The target was an HTH luxR-type domain-containing protein from Rhodobacterales.

Target sequence: MLKADIDQLGVIANLLALYTAPPTPERPEGKVPLLYDFLTSRERDVLTALAKGMHNSEIAHELGITEVTVRMHTTGARKKMGATTRAQAIALALKRGLITV

Starting minibinder sequence: HKEDLEELKKIIKKVKRSKNRIKERIEELKKEKKEAKKNGDDEEIEEAEEELEDAKFFLKIAKKLLKILRKIEKRIEEEMKQ

Computed backbone of the complex, before any changes:
Amino acid sequence: MLKADIDQLGVIANLLALYTAPPTPERPEGKVPLLYDFLTSRERDVLTALAKGMHNSEIAHELGITEVTVRMHTTGARKKMGATTRAQAIALALKRGLITV
Amino acid sequence: HKEDLEELKKIIKKVKRSKNRIKERIEELKKEKKEAKKNGDDEEIEEAEEELEDAKFFLKIAKKLLKILRKIEKRIEEEMKQ
């Protein structure tokens, strides 16, 4: 139950801490459309799985990550694309050719 | 056991702090939503709603994690008595 379980729970706790942390300003932004139009590979993986109709828990199992991490990637992708919902983010990513199903 | 318990206690403290920060963020988002409603800014209202939904999801995770961590802590403490 043991050391490995404690380590996994620690990873989840660190992800929660990242969610609550203020963003580190690397570049103060009014607009940076080209950078925000590019999704990370994990963000693409998560959006692709969502577009296929997978639930967050299924995505977490398939990608070998936690459900918390799935939601962080979904949120990051949505904010980068200016979407207000996950459905809108998926639609925009498909339209822009950033993911395929 | 003793080294594992100390690490677990550190994790519990971290999760408690995160939980409290998420609660504070929820209250801030409720205020932002109220202000957006006063201004009639539909985009700000919807963004605050989305952010609020995410914060509530993470609060649920933090509460569940804390319960799990507390159960493991007590199990380890009982094992150390033997």
């Amino acid at each position: 139950m043991l050391k490995a379980d404690i380590d996994q729970l620690g990873v989840i706790a660190n992800l929660l801490a990242l969610y609550t942390a203020p963003p580190t300003p690397e570049r103060p932004e009014g607009k940076v459309p080209l950078l925000y139009d590019f999704l990370t590979s994990r963000e693409r993986d998560v959006l692709t799985a969502l577009a296929k109709g997978m639930h967050n828990s299924e995505i977490a199992h398939e990608l070998g990550i936690t459900e918390v991490t799935v939601r962080m990637h979904t949120t990051g992708a949505r904010k980068k694309m200016g979407a207000t919902t996950r459905a809108q983010a998926i639609a925009l990513a498909l339209k822009r050719g950033l993911i395929t199903v | 056991h003793k080294e594992d318990l100390e690490e677990l206690k550190k994790i519990i403290k971290k999760v408690k702090r995160s939980k409290n920060r998420i609660k504070e963020r929820i209250e801030e988002l409720k205020k932002e939503k109220k202000e957006a409603k006063k201004n009639g800014d539909d985009e700000e209202i919807e963004e605050a709603e989305e952010e609020l939904e995410d914060a509530k999801f993470f609060l649920k995770i933090a509460k569940k994690l804390l319960k799990i961590l507390r159960k493991i802590e007590k199990r380890i403490e009982e094992e150390m008595k033997q």

All structures and binding changes here came from a computational model, and none was measured.

The first mutant carried S18A in the binder's first helix and E50A in its second. Its predicted annotation was affinity-neutral. Neither it nor the starting design could be placed on the target with confidence, so trimming these polar side chains had no interpretable effect. The start remained the parent sequence.

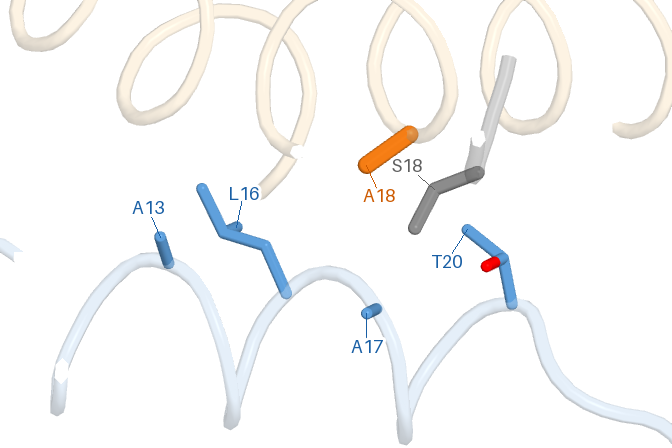
S18A near the target's Ala13, Leu16, Ala17 and Thr20, with the old side chain gray, the new one orange and target residues blue. Throughout, dashed lines are the polar contacts of just the one model drawn; the text counts only contacts that most of the models share.

Next came F58A and L65Y, both in the second helix, and here predicted binding fell. One edit removed an aromatic ring and the other added one, but with the docking still uncertain, no contact explained the loss.

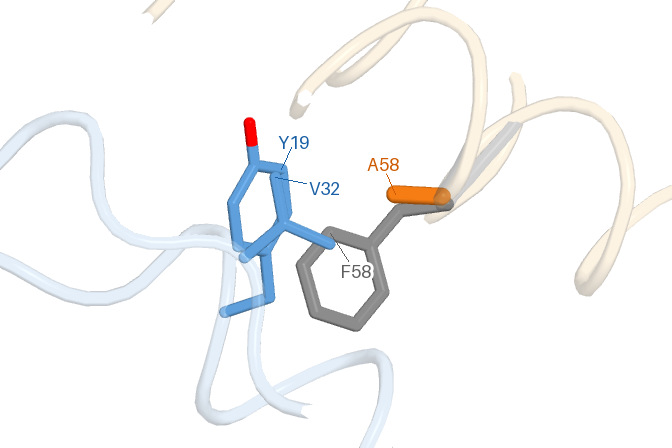
F58A with the target's Tyr19 and Val32, the old binder overlaid on the new pose.

For I11F, V15I and E51S versus the parent sequence, the predicted advantage went to the parent. The mutant enlarged two hydrophobic residues in the first helix and removed a charge from the second. Again there was no reliable binding mode to suggest a cause.

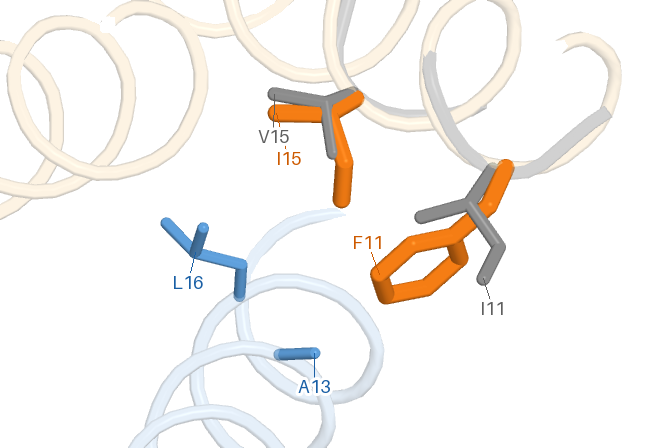
I11F and V15I with the target's Ala13 and Leu16, the old binder overlaid on the new pose.

The short version for S18E with L65M was that worse binding was expected. A new charge and a more flexible hydrophobic side chain left the placement unresolved, and the starting design was kept.

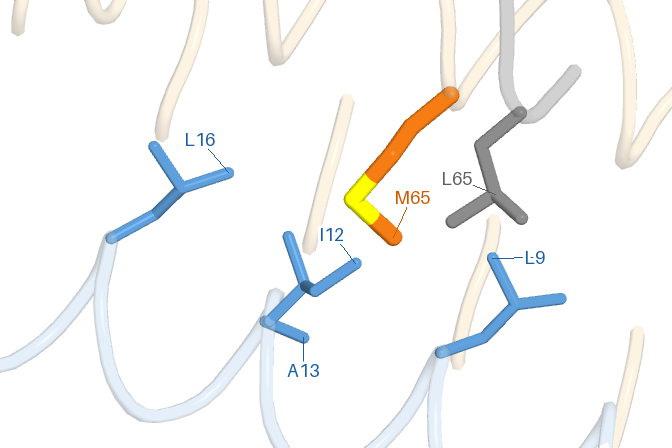
L65M beside the target's Leu9, Ile12, Ala13 and Leu16.

With E7L and E50M in place, the target was predicted to be engaged better than by the parent sequence. A credible pose appeared, in which the binder's Leu7 lay against the target's Ile6 and its Met50 against the target's Arg86. Leucine suits a hydrophobic neighbour better than glutamate does, and methionine can lie along the hydrocarbon stem of an arginine. Either may have helped, and the pair became the parent sequence.

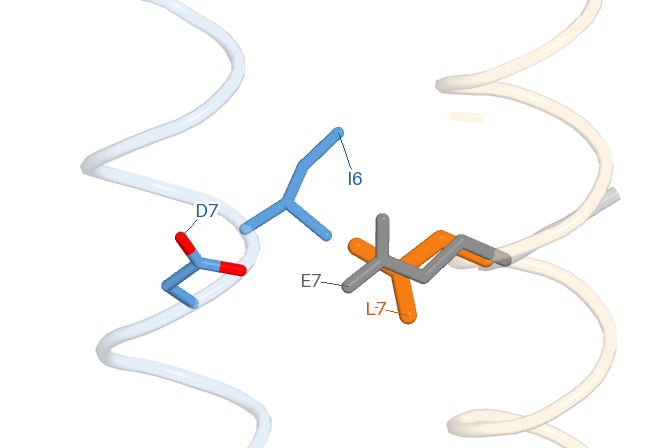
E7L with the target's Ile6 and Asp7, the old binder overlaid on the new pose.

K2Q and K14S, applied to this binder, yielded equivalent predicted binding. Position 2 had no persistent contact in either form. The binder's Lys14 had rested on the target's Ala13 and hydrogen-bonded to Asn14, whereas serine only grazed Ala13 and Ala17. A new salt bridge from the binder's Glu53 to the target's Arg71 may have offset that loss. The edits were not kept.

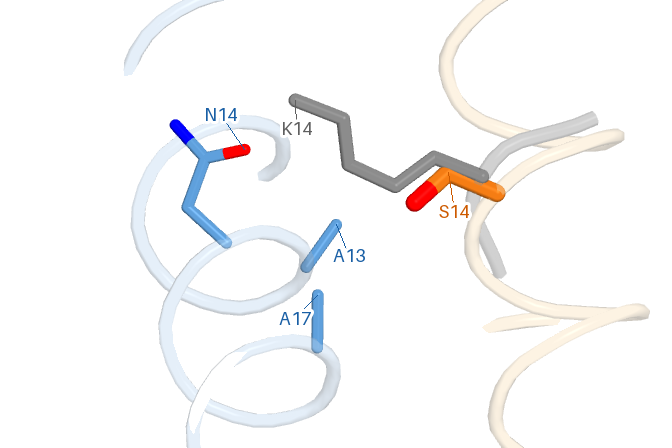
K14S beside the target's Ala13, Asn14 and Ala17.

The predicted annotation for E28M, E47L and E51D was strongly affinity-enhancing. The binder's Glu47 had contacted the target's Thr85 and hydrogen-bonded to the Arg86 backbone; leucine instead nestled against Arg86, Ala87 and Ile90, a patch offering plenty of nonpolar surface. The binder's Glu51 had only skimmed the target, but the shorter aspartate met Thr85 and Arg86, took over the backbone hydrogen bond and formed a salt bridge with that arginine.

The binder's Met28 merely brushed the target's Thr84, while its unedited Arg25 gained packing and a hydrogen bond with the target's Tyr19, despite nearing the positive Arg78. A better division of hydrophobic and polar roles around the target's Arg86 was a plausible explanation, though no edit was tested alone. All three entered the parent sequence.

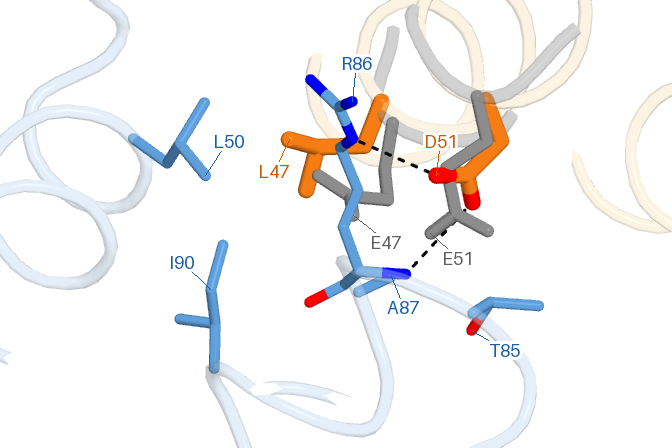
E47L and E51D with the target's Leu50, Thr85, Arg86, Ala87 and Ile90, the old binder overlaid on the new pose.

R25I and M50Q followed, and here predicted binding held steady. Isoleucine gave up the arginine's hydrogen bonds to the target's Tyr19 and Thr84 backbone, but escaped the like charge of Arg78 and leaned on Thr20. Glutamine preserved methionine's packing against the target's His55 and Arg86 and added a hydrogen bond to Arg86. The binder's Ala55 lost its backbone hydrogen bond to the target's Tyr19. Gains and losses may have cancelled, and the parent sequence stood.

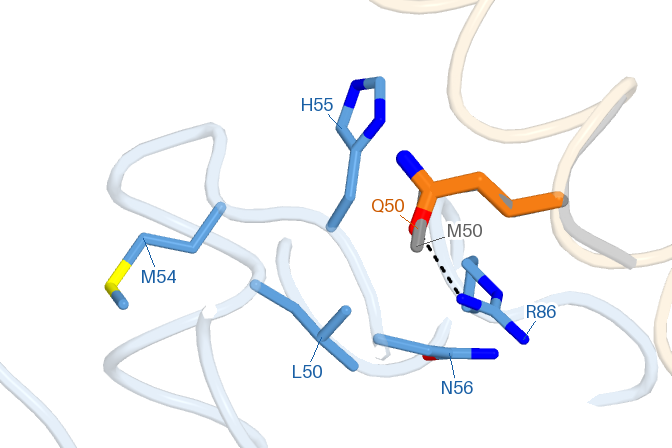
M50Q among the target's Leu50, Met54, His55, Asn56 and Arg86.

For A55E and A62L versus the parent sequence, the model favored the parent by a wide margin. The binder's Glu55 lacked alanine's backbone hydrogen bond to the target's Tyr19 and scarcely reached Arg78. Its Leu62 still contacted the target's Leu16, but its Lys14, Ser18 and Ile22 lost their packing on Ala13, Leu16 and Tyr19, respectively. Extra bulk at these small positions may have levered the first helix away.

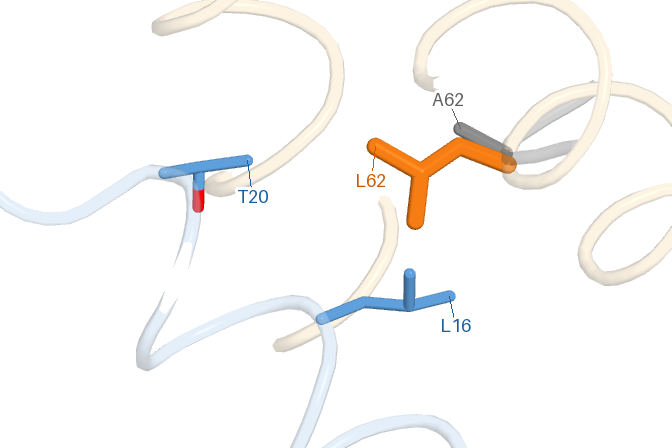
A62L beside the target's Leu16 and Thr20.

The short version for F58Y, L65M and I68L was that much worse binding was expected. In the parent sequence, the binder's Phe58 sat among the target's Leu16, Tyr19, Arg71 and Met72, its Leu65 covered Leu9, Ile12 and Ala13, and its Ile68 touched Leu9. The mutant no longer docked convincingly. These conservative edits may have disturbed a close fit, for instance by burying a tyrosine hydroxyl, but their effects could not be separated.

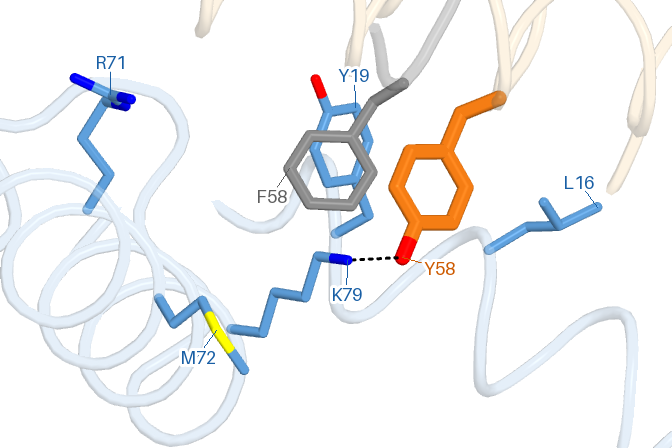
F58Y among the target's Leu16, Tyr19, Arg71, Met72 and Lys79.

With R25A and E32M in place, predicted engagement was far worse than with the parent sequence. The binder's Arg25 had reached the target's Tyr19 and Thr84, and its Glu32 had rested on Thr85; the mutant had no dependable pose. Since isoleucine had been tolerated at 25 alongside M50Q, arginine itself seemed replaceable. Alanine may have been too small, or E32M may have done the damage.

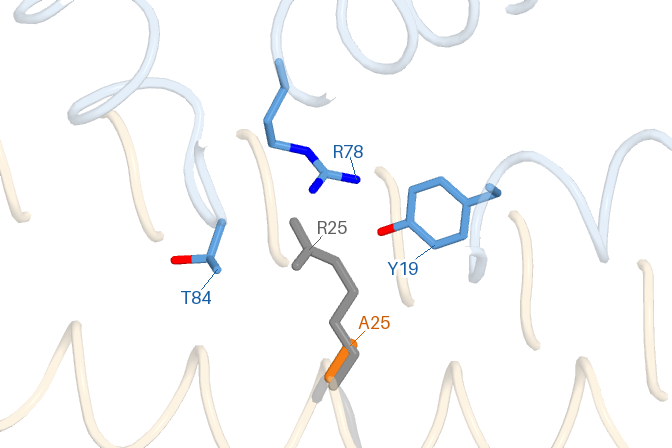
R25A with the target's Tyr19, Arg78 and Thr84, the mutant overlaid on the parent's pose.

L7S, E43K and F58L, applied together, yielded a much looser binder in the model. Ser7 hardly touched the target's Ile6, and Leu58 kept only a glancing contact with the target's Leu16 where the ring had filled a pocket. The binder's Ile22 and Arg25 also let go of the target's Tyr19. Lost hydrophobic packing probably outweighed a new hydrogen bond from the binder's Lys43 to the target's Ala51 backbone.

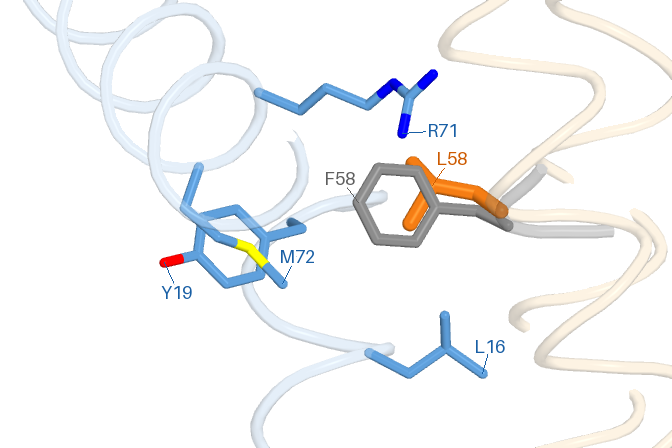
F58L among the target's Leu16, Tyr19, Arg71 and Met72.

The predicted annotation for E46R and L47V was strongly affinity-reducing. The binder's Arg46 lost glutamate's hydrogen bond to the target's His55, though it packed against Gly53 and His55 and bonded to the backbone of Leu50 and Met54. Its Val47, shorter than leucine, only skimmed the target's Arg86, Ala87 and Ile90. Underfilling that patch was one likely cost, and added positive charge near the target's Arg86 may have been another.

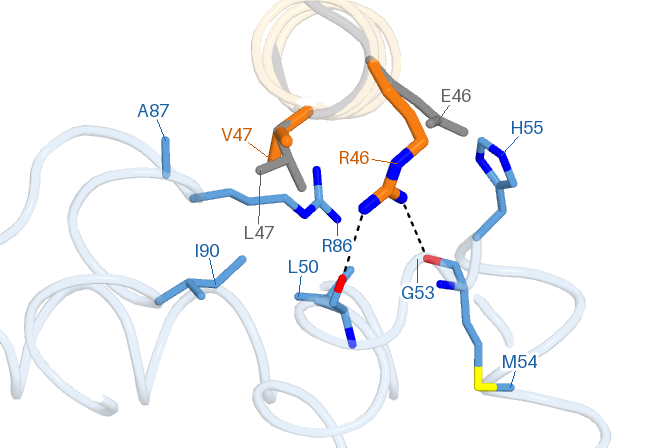
E46R and L47V with the target's Leu50, Gly53, Met54, His55, Arg86, Ala87 and Ile90.

Another mutant paired R25L with L69F, and here predicted binding dropped sharply. Leu25 still lay on the target's Tyr19 but lacked arginine's hydrogen bonds, and Phe69 contacted the target's Leu9 as leucine had. Elsewhere, the binder's Ile11, Lys14 and Ile68 lost their hold on the target's Ile6, Ala13 and Leu9, respectively. Because those losses clustered near position 69, the larger ring may have wedged that end of the interface open.

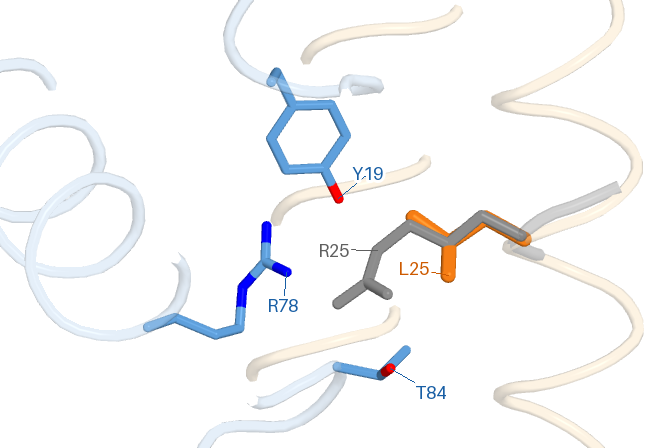
R25L beside the target's Tyr19, Arg78 and Thr84.

For F58H and I61F versus the parent sequence, the predicted advantage lay heavily with the parent. Both original residues had packed against the target's Leu16, and the mutant could not be positioned reliably. Histidine may have been too polar for the pocket, or phenylalanine too bulky beside it.

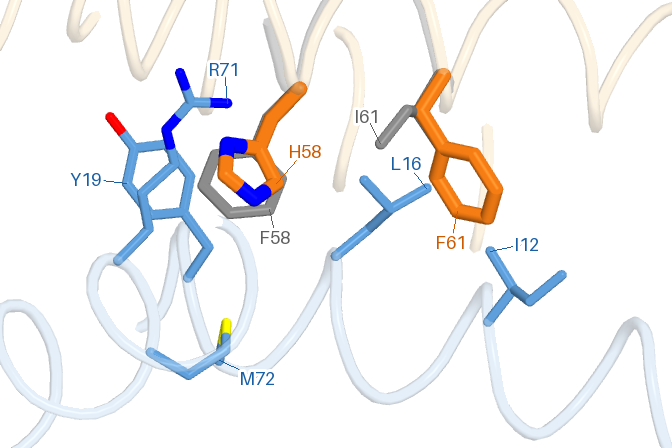
F58H and I61F with the target's Ile12, Leu16, Tyr19, Arg71 and Met72, the mutant overlaid on the parent's pose.

The short version for E35A and E43F was that better binding was expected. Position 35 made no lasting target contact before or after. The binder's Glu43 had just grazed the target's Ala51, whereas phenylalanine settled against it. Covering that small hydrophobic residue was the visible gain, although alanine could also have steadied the first helix. This mutant became the parent sequence.

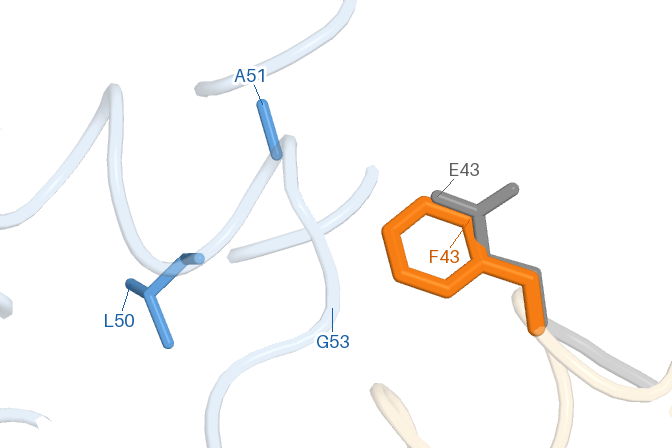
E43F beside the target's Leu50, Ala51 and Gly53.

With L29H and K64G in place, the target was predicted to be engaged about as well as by the parent sequence. Leu29 had brushed the target's Thr85, and histidine added only faint contacts with Tyr19 and Thr84. Position 64 stayed clear of the target. Small shifts seemed to balance: among them, the binder's Met28 gained packing on the target's Thr84, while its Asp51 and Ala62 lost packing on Thr85 and Leu16. The edits were left out.

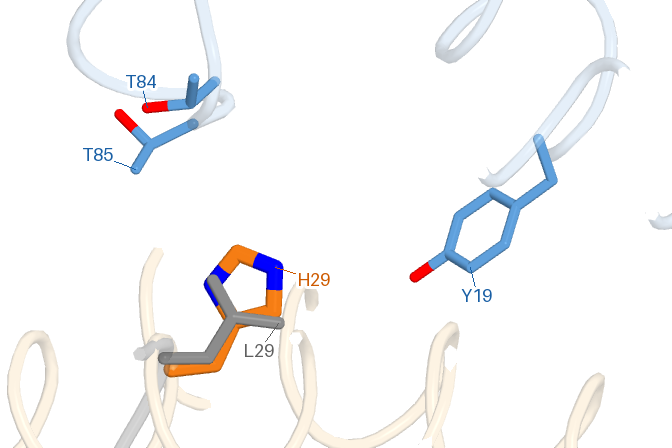
L29H beside the target's Tyr19, Thr84 and Thr85.

The best design overall carried E7L, E28M, E35A, E43F, E47L, E50M and E51D. It had a confidently modelled interface and was predicted to bind far better than the start.

Final sequence: HKEDLELLKKIIKKVKRSKNRIKERIEMLKKEKKAAKKNGDDFEIELAEMDLEDAKFFLKIAKKLLKILRKIEKRIEEEMKQ

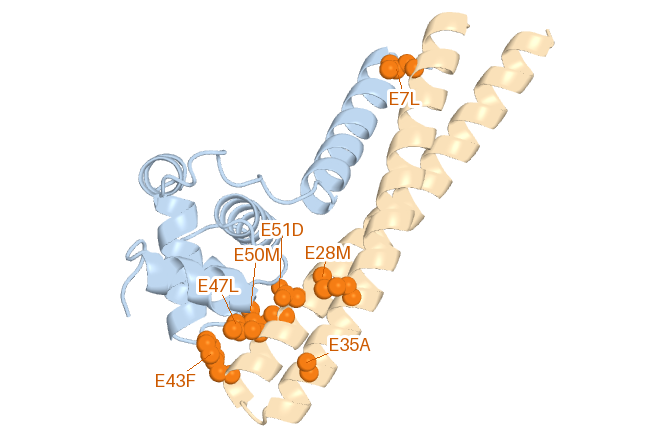
The final complex, with the target pale blue, the binder pale orange and side chains that differ from the start as orange spheres.

The predictions favored close hydrophobic packing along the target's Ile6 to Thr20 stretch, supplied by the binder's Leu7, Ile11, Val15, Ile22, Ile61, Leu65, Ile68 and Leu69. The binder's Phe58 filled the pocket between the target's Leu16, Tyr19, Arg71 and Met72. Every mutant that replaced Phe58 or Leu65 fared worse, though always with other edits present.

Around the target's Arg86, the model preferred a mix: leucine at binder position 47, methionine or possibly glutamine at 50, and aspartate at 51, with phenylalanine at 43 covering the target's Ala51. The binder's Asp54, never edited, formed salt bridges with the target's Arg71 and Arg86, and its Glu46 hydrogen-bonded to His55. Binder position 25 accepted arginine or, alongside M50Q, isoleucine.

Since edits always came in groups, the cautions were inferences too. The predictions argued against added bulk at binder positions 55, 61, 62 and 69, smaller side chains at 7 and 47, a smaller or more polar one at 58, and charge reversal at 46.